# Side-chain requirements of a nanobody interface with a Bacteroidales demethylase

The target is a demethylase from Bacteroidales, possibly a single domain of it: MAKVYENKKGFKVIQATRGEMICALSEYGCVGICDSCGSSNCQDGFYIAVLNRWYCSDCFHKWYARAKRYASDEYVENKNFELYKAVLGIY

The starting nanobody, numbered sequentially along its chain, is: EVQLLESGGGEVQPGGSLRLSCAASGFTSSIILESWYRQAPGKQREWVSTIRSRGSTHYAESVKGRFTISRDNAKNTLYLQMSSLRAEDTAVYYCAKITFESRSLSGNLEAYWGQGTLVTVKP

Predicted structure:
């Protein structure tokens, strides 16, 4: 099941497999690729609300290592996070 | 222009029933889920129920077994059948619909909200 991913940096992140994302969005023409590397072979991944992107686990951890939070991003991050929680059934 | 209009609210005794309606018009993007939320005075808005485009239904634990979400696609109308009402169900009820438009696993989600309909359950 997709779930909120708690992290020390405080990013709004949902841990969701490729299959979970496809299942929630597939009837709307969605293709299941990592938004960072383009691979369709990864199964594990994370929706990153501040980027509005789904990354496979490898790409997520590479991004996370370098990522910094900025106050100017909070509005869009929170909006995306709440919408994707609803879509993924996290209430 | 998108419009959502709730109706069917009112005053009812404990144990009573009401059916809420949400008439929709003006959508041009795909609606991927439709939901009812409620907000009691002085409290945060809380999720009540969702119906997905494929028809699966989901409920908050506090209303499971008492409330039924449904829709009539021919009338573009979402319903919430409420039964066994309790004082704690008193709230303004809102319908919400989320649209999605994209070819990727991320894209443009938009939420549309009605103006709300008041349900009052007398103590």
């Amino acid at each position: 099941m997709a779930k909120v991913y708690e992290n020390k940096k405080g990013f709004k992140v949902i841990q969701a497999t490729r299959g979970e994302m496809i299942c929630a969005l597939s009837e709307y023409g969605c293709v299941g690729i990592c938004d960072s590397c383009g691979s369709s072979n990864c199964q594990d991944g994370f929706y990153i609300a501040v980027l509005n992107r789904w990354y496979c686990s490898d790409c997520f951890h590479k991004w996370y290592a370098r990522a910094k939070r900025y106050a100017s991003d909070e509005y869009v991050e929170n909006k995306n996070f709440e919408l994707y929680k609803a879509v993924l059934g996290i209430y | 222009e998108v419009q959502l209009l709730e109706s069917g609210g009112g005053e009812v005794q404990p144990g009573g029933s009401l059916r809420l309606s949400c008439a929709a018009s003006g959508f041009t993007s795909s609606i991927i889920l439709e939901s009812w939320y409620r907000q009691a005075p002085g409290k945060q808005r809380e999720w009540v129920s969702t119906i997905r485009s494929r028809g699966s239904t989901h409920y908050a634990e506090s209303v499971k077994g008492r409330f039924t979400i449904s829709r009539d696609n021919a009338k573009n109308t979402l319903y919430l059948q409420m039964s066994s009402l309790r004082a704690e169900d008193t709230a303004v009820y809102y319908c919400a619909k989320i649209t999605f438009e994209s070819r990727s696993l991320s894209g443009n989600l938009e939420a549309y909200w009605g103006q709300g309909t008041l349900v009052t359950v007398k103590p």

All structures are predicted, and every binding outcome is computed from them rather than measured.

## The CDR2 arginines and CDR3

Round 1 changes binder arginine 52 to leucine and arginine 54 to phenylalanine, and is predicted to weaken binding. In the starting design, which remains the template for further substitutions, Arg52 hydrogen-bonds to the backbone of target Val87, while Arg54 bonds to target Ser26 and forms a salt bridge with target Glu27. The variant cannot be placed reliably, but neither hydrophobic side chain could supply those bonds.

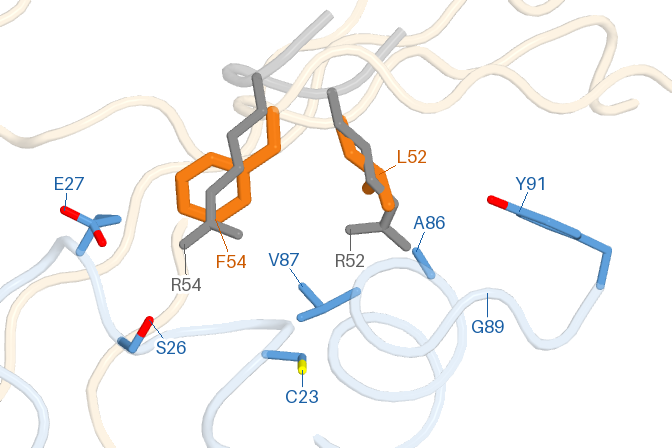
Arginine 52 to leucine and arginine 54 to phenylalanine, with old side chains gray, new ones orange and target residues, including Ser26, Glu27 and Val87, blue. Each close-up shows one of several predicted models, with close polar atoms joined by dashes; the text goes by what most predictions agree on, which may be fewer bonds.

In round 2, arginine 54 to methionine with serine 106 to methionine is predicted to leave binding about the same, and the template stands. Met54 touches target Glu27 without the salt bridge. Met106 gives up serine's bond to target Asp35 but adds packing, notably against target Met21, Tyr47 and Trp54. Gains and losses may cancel.

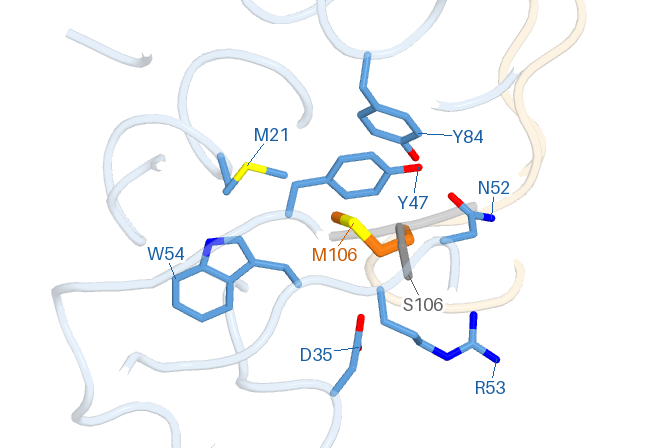
Serine 106 to methionine among target Met21, Asp35, Tyr47 and Trp54.

Serine 104 to glycine and leucine 109 to aspartate, in round 3, are predicted to destabilize the complex. No dependable model results. Ser104 only grazes the target, whereas Leu109 lies against target Leu83, Tyr84 and Val87, a hydrophobic helical face where burying a carboxylate is probably costly.

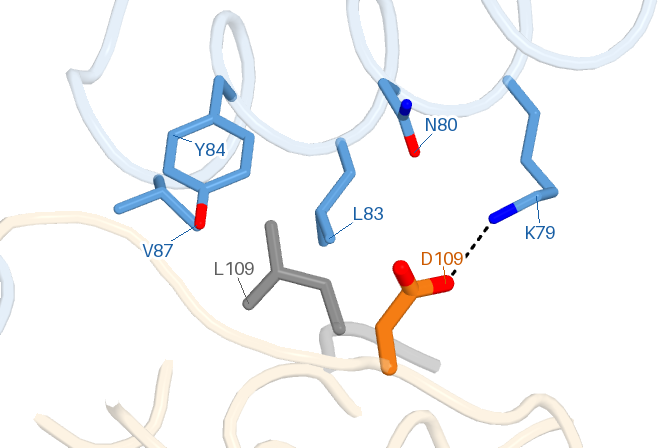
Leucine 109 to aspartate beside target Leu83, Tyr84 and Val87.

Round 4 pairs phenylalanine 100 to tryptophan with serine 102 to glycine and is predicted to strengthen binding, so both enter the template. The larger ring keeps target Leu25 and Tyr28 and also reaches target Cys30. Gly102 makes little contact, but its flexibility might help binder Leu105 form a new backbone hydrogen bond with target Val31.

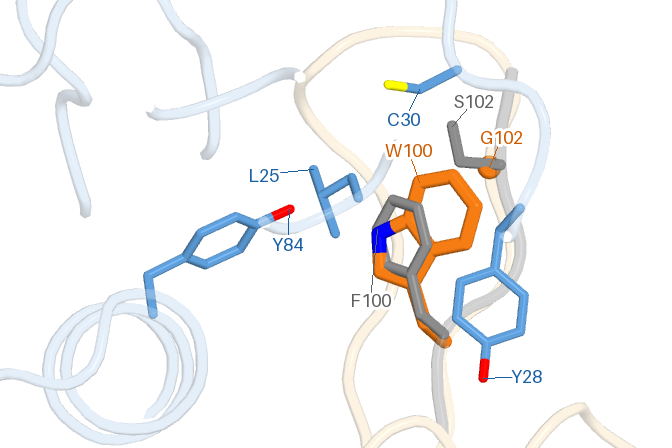
Phenylalanine 100 to tryptophan and serine 102 to glycine near target Leu25, Tyr28 and Cys30.

## Along the target's C-terminal helix

Round 5, leucine 33 to tryptophan with arginine 103 to valine, is predicted to diminish binding. Trp33 still rests on target Ala86 and Val87 and adds a bond to the former's backbone, while Val103 preserves the backbone pairing with target Val31. These contacts do not explain the decline.

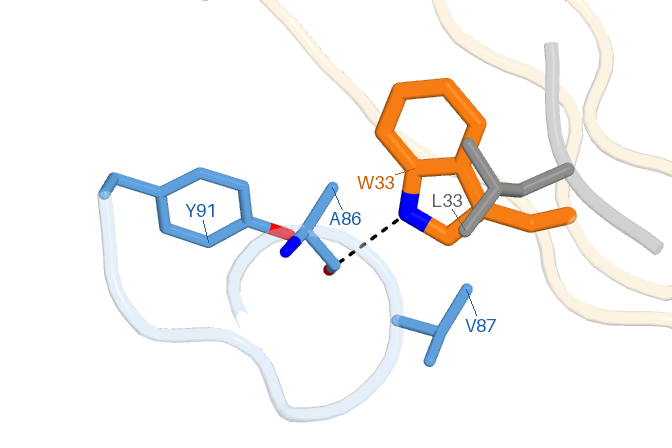
Leucine 33 to tryptophan beside target Ala86 and Val87.

With tryptophan 100 to proline and glutamate 110 to tyrosine, round 6 is predicted to destabilize the complex severely. The bound arrangement is uncertain. Proline is unlikely to cover target Leu25, Tyr28 and Cys30 as tryptophan does, and neutral tyrosine cannot reproduce the salt bridge to target Lys79.

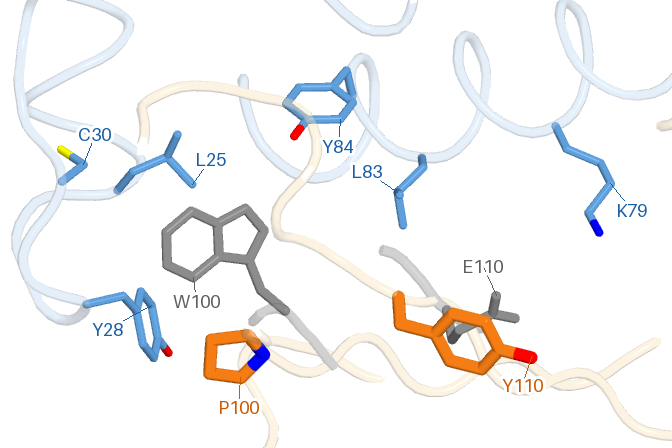
Tryptophan 100 to proline and glutamate 110 to tyrosine, with target Leu25, Tyr28 and Lys79.

Round 7 introduces serine 104 to proline and glycine 107 to proline, a combination predicted to weaken binding. The rings meet target Gly29 and Leu25, respectively, but position 107 loses its backbone bond to target Asn52, and binder Arg103 and Leu105 lose theirs to target Val31. A stiffened loop may no longer align with its partners.

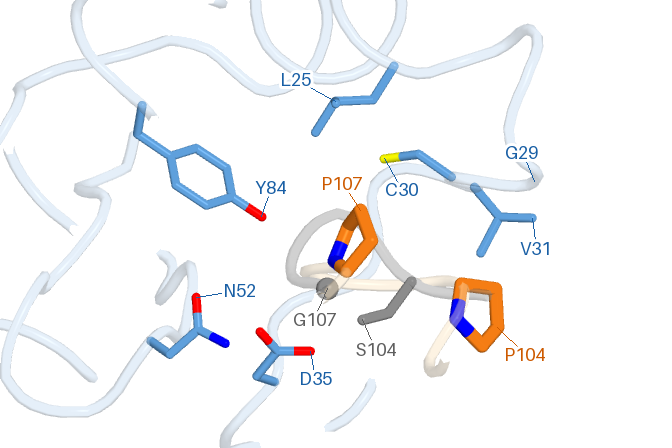
Serine 104 to proline and glycine 107 to proline near target Gly29, Val31 and Asn52.

## The target's tail and the CDR1 edge

In round 8, threonine 50 to tyrosine and asparagine 108 to aspartate are predicted to stabilize the complex, and both are carried forward. Position 50 exchanges a hydrogen bond to target Tyr91 for packing against target Gly89, whose exposed backbone may suit a flat ring. Asp108, like the asparagine, only brushes target Asn52, while binder Ser104 gains a bond to target Asp35. Either substitution could be responsible.

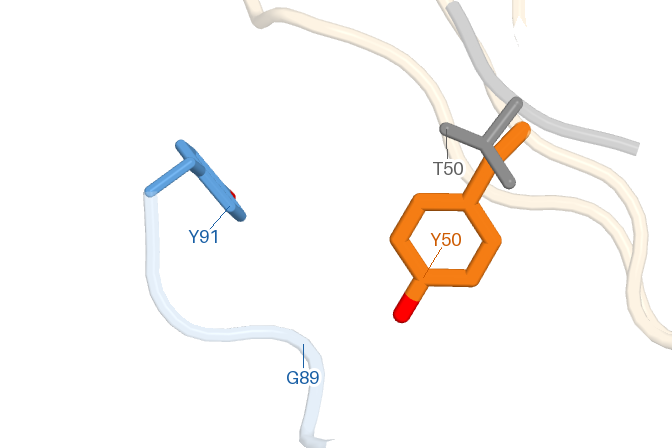
Threonine 50 to tyrosine beside target Gly89 and Tyr91.

Serine 30 to methionine and leucine 33 to phenylalanine, in round 9, are predicted to diminish binding. Phe33 extends its packing from target Ala86 to Val87, but Met30 loses serine's contact with target Tyr28, and binder Ile31 loses a backbone bond to the same residue. These losses may outweigh the added packing.

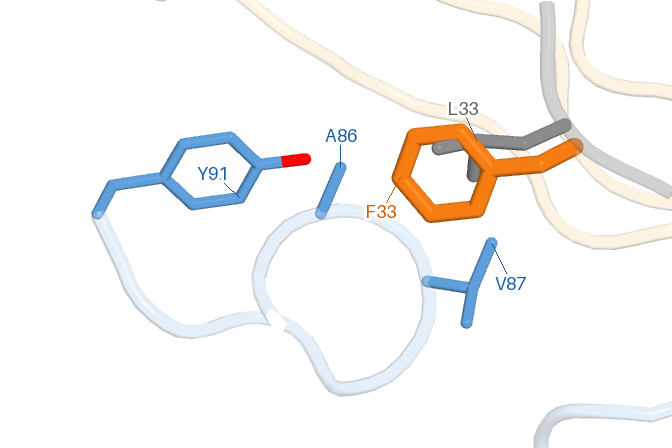
Leucine 33 to phenylalanine beside target Ala86 and Val87.

Round 10 returns tyrosine 50 to threonine and changes tryptophan 100 to valine, which together are predicted to weaken binding. Thr50 leaves target Gly89 and scarcely reaches target Tyr91. Val100 keeps no lasting hold on target Leu25, Tyr28 or Cys30, suggesting that it is too short.

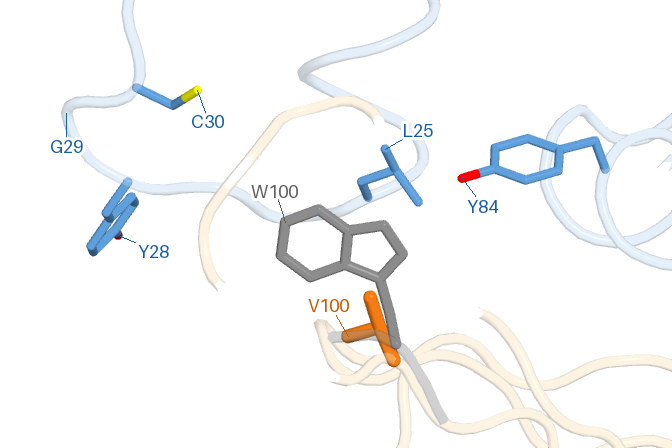
Tryptophan 100 to valine near target Leu25, Tyr28 and Cys30.

## Hydrophobic contacts of CDR3 and CDR1

Round 11 combines isoleucine 98 to valine with leucine 105 to glutamine and is predicted to diminish binding sharply. The shorter Val98 largely withdraws from target Leu83 and Val87. Leu105 occupies a mostly nonpolar patch including target Met21, Ile22 and Trp54, which glutamine abandons to bond with the backbone of target Gly32 and Ile33. Those bonds seem poor compensation for the lost hydrophobic burial.

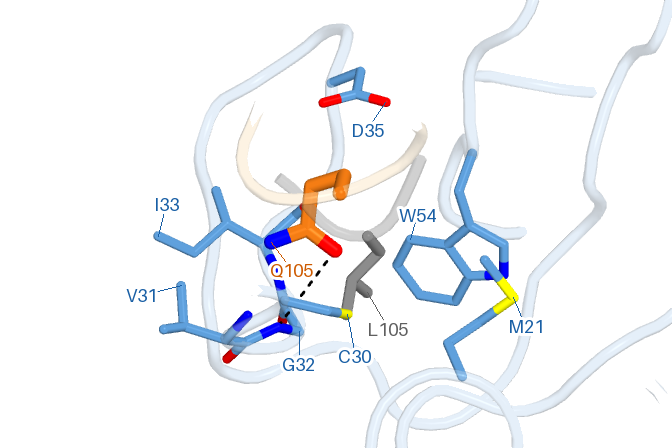
Leucine 105 to glutamine among target Met21, Gly32, Ile33 and Trp54.

Isoleucine 32 to leucine with glycine 107 to proline, in round 12, is predicted to destabilize the complex. Position 32 keeps target Val87 but shifts from target Tyr28 to Glu27, and binder Ser30, Ile31 and Ser53 also release that tyrosine. Pro107 contacts target Leu25 and Tyr28 but again lacks the bond to target Asn52, plausibly because proline has no backbone amide hydrogen.

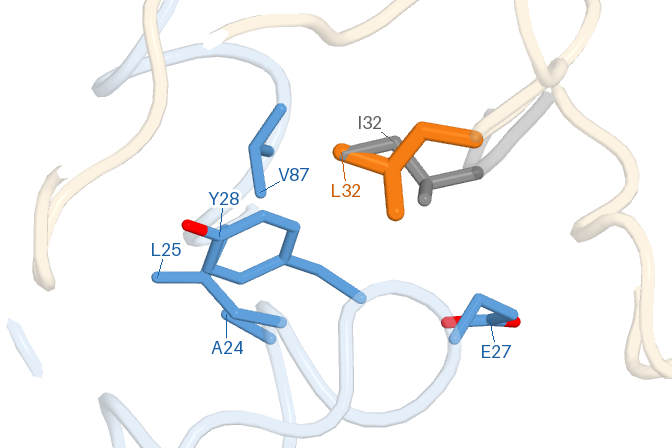
Isoleucine 32 to leucine near target Glu27, Tyr28 and Val87.

## The backbone of target Val87

In round 13, arginine 52 to methionine and glutamate 110 to leucine are predicted to weaken binding greatly. Modelling gives no trustworthy arrangement, but these nonpolar side chains can make neither the hydrogen bond to target Val87 nor the salt bridge to target Lys79.

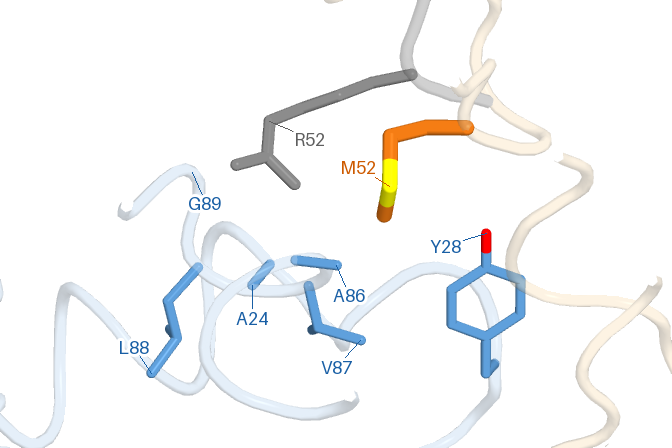
Arginine 52 to methionine near target Ala24 and Val87.

Round 14, arginine 52 to lysine with glycine 102 back to serine, is predicted to destabilize the complex markedly. Lysine retains the charge but loses the bond to target Val87, so arginine's reach and geometry may matter. Ser102 has no persistent contact, and binder Leu105 parts from target Met21 and Ile22, so a shift in CDR3 could also contribute.

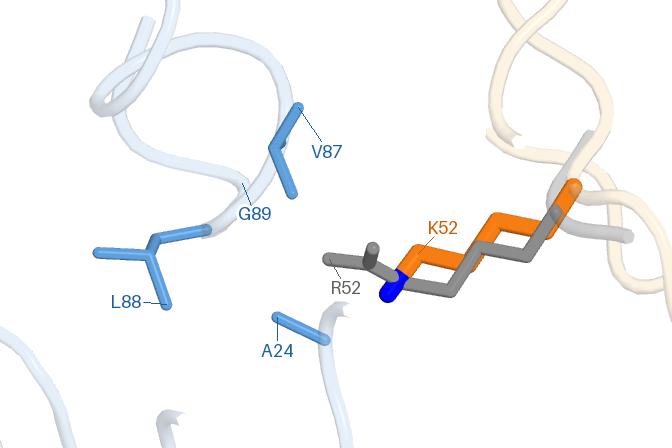
Arginine 52 to lysine near target Val87 and Leu88.

## Around target Asn52 and Tyr84

Round 15 changes tryptophan 100 to lysine and serine 106 to valine, and is predicted to boost binding substantially. Both substitutions join the template. Val106 trades serine's hydrogen bonds to target Asp35 and Asn52 for packing against target Tyr47, Asn52 and Tyr84, a partly aromatic site that may favor a compact hydrophobic group.

Lys100 retains only target Leu25, presumably through its aliphatic stem. CDR1 meanwhile releases target Tyr28, binder Ser30 bonds to target Glu27, and binder Arg52 gains contact with target Ala24. The two substitutions' contributions to this rearrangement cannot be separated.

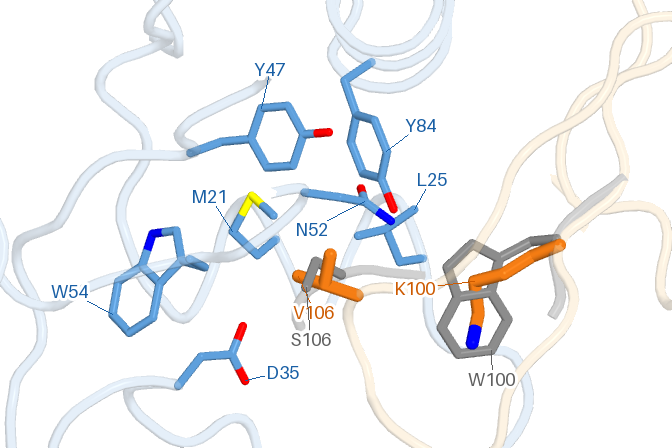
Tryptophan 100 to lysine and serine 106 to valine, with target Leu25, Tyr47, Asn52 and Tyr84.

Isoleucine 31 to histidine and glycine 107 to glutamine, in round 16, are predicted to weaken binding severely. The variant's position is unresolved. In the template, Ile31 merely skims target Glu27, whereas the Gly107 backbone bonds to target Asn52 and Tyr84, a close approach that may leave little room for a side chain.

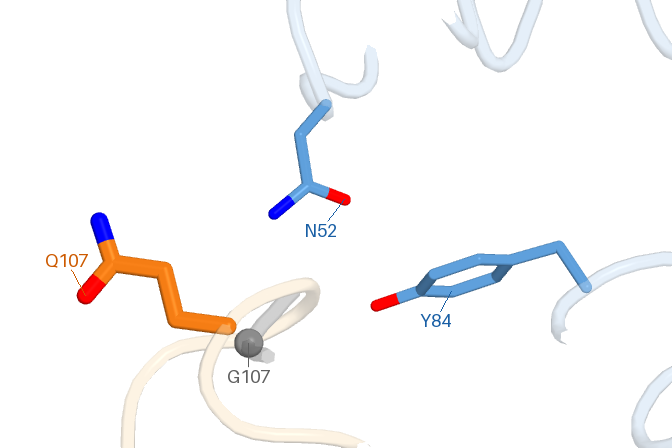
Glycine 107 to glutamine beside target Asn52 and Tyr84.

## Around target Gly89 and Tyr91

In round 17, serine 29 to phenylalanine with tyrosine 50 to threonine is predicted to diminish binding. Neither residue at position 29 engages the target consistently. Thr50 hydrogen-bonds to target Tyr91, which may be worth less than the ring's packing against target Gly89 and Tyr91.

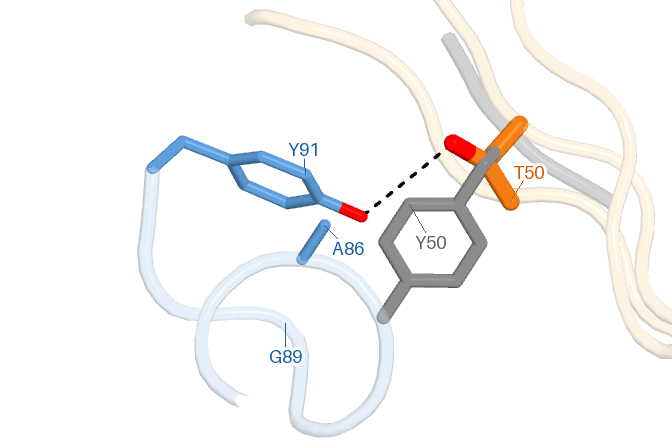
Tyrosine 50 to threonine beside target Gly89 and Tyr91.

Round 18, serine 35 to phenylalanine with tyrosine 50 to alanine, is predicted to destabilize the complex. Ala50 loses target Gly89 and hardly reaches target Tyr91. Phe35 offers no apparent replacement for the missing ring, losing even serine's faint contact with that target tyrosine.

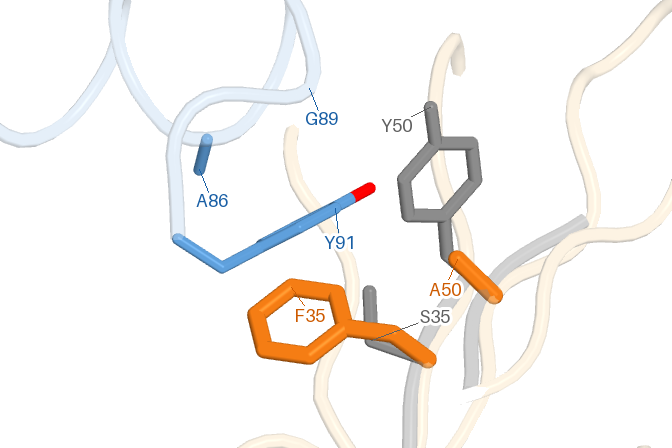
Serine 35 to phenylalanine and tyrosine 50 to alanine near target Gly89 and Tyr91.

## The interface as a whole

The best design is the template from round 15, which has a confidently modelled interface and is predicted to bind far more strongly than the start. It carries Tyr50, Lys100, Gly102, Val106 and Asp108: EVQLLESGGGEVQPGGSLRLSCAASGFTSSIILESWYRQAPGKQREWVSYIRSRGSTHYAESVKGRFTISRDNAKNTLYLQMSSLRAEDTAVYYCAKITKEGRSLVGDLEAYWGQGTLVTVKP

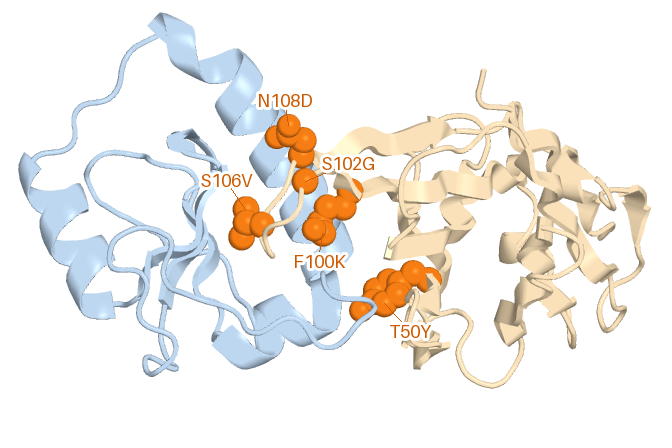
The whole complex, with the target pale blue, the binder pale orange and side chains that differ from the start as orange spheres.

Because the substitutions come in pairs, preferences at single positions are inferences. The predictions favor a hydrophobic CDR3 core: Ile98 and Leu109 against target Leu83 and Val87, Leu105 against target Met21 and Ile22, and compact Val106 against target Tyr47 and Tyr84. Glycine suits position 107, where the backbone makes the bonds, and position 100 appears to need enough reach for target Leu25 but no aromatic ring.

Around this core, they favor Tyr50 against target Gly89 and Tyr91, Arg52 bonded to the backbone of target Val87, and Glu110 paired with target Lys79. They argue against polar or charged residues at binder positions 105 and 109, proline in CDR3, aromatic bulk at 33, small side chains at 50, and replacing Glu110 or Arg52, the latter even with lysine.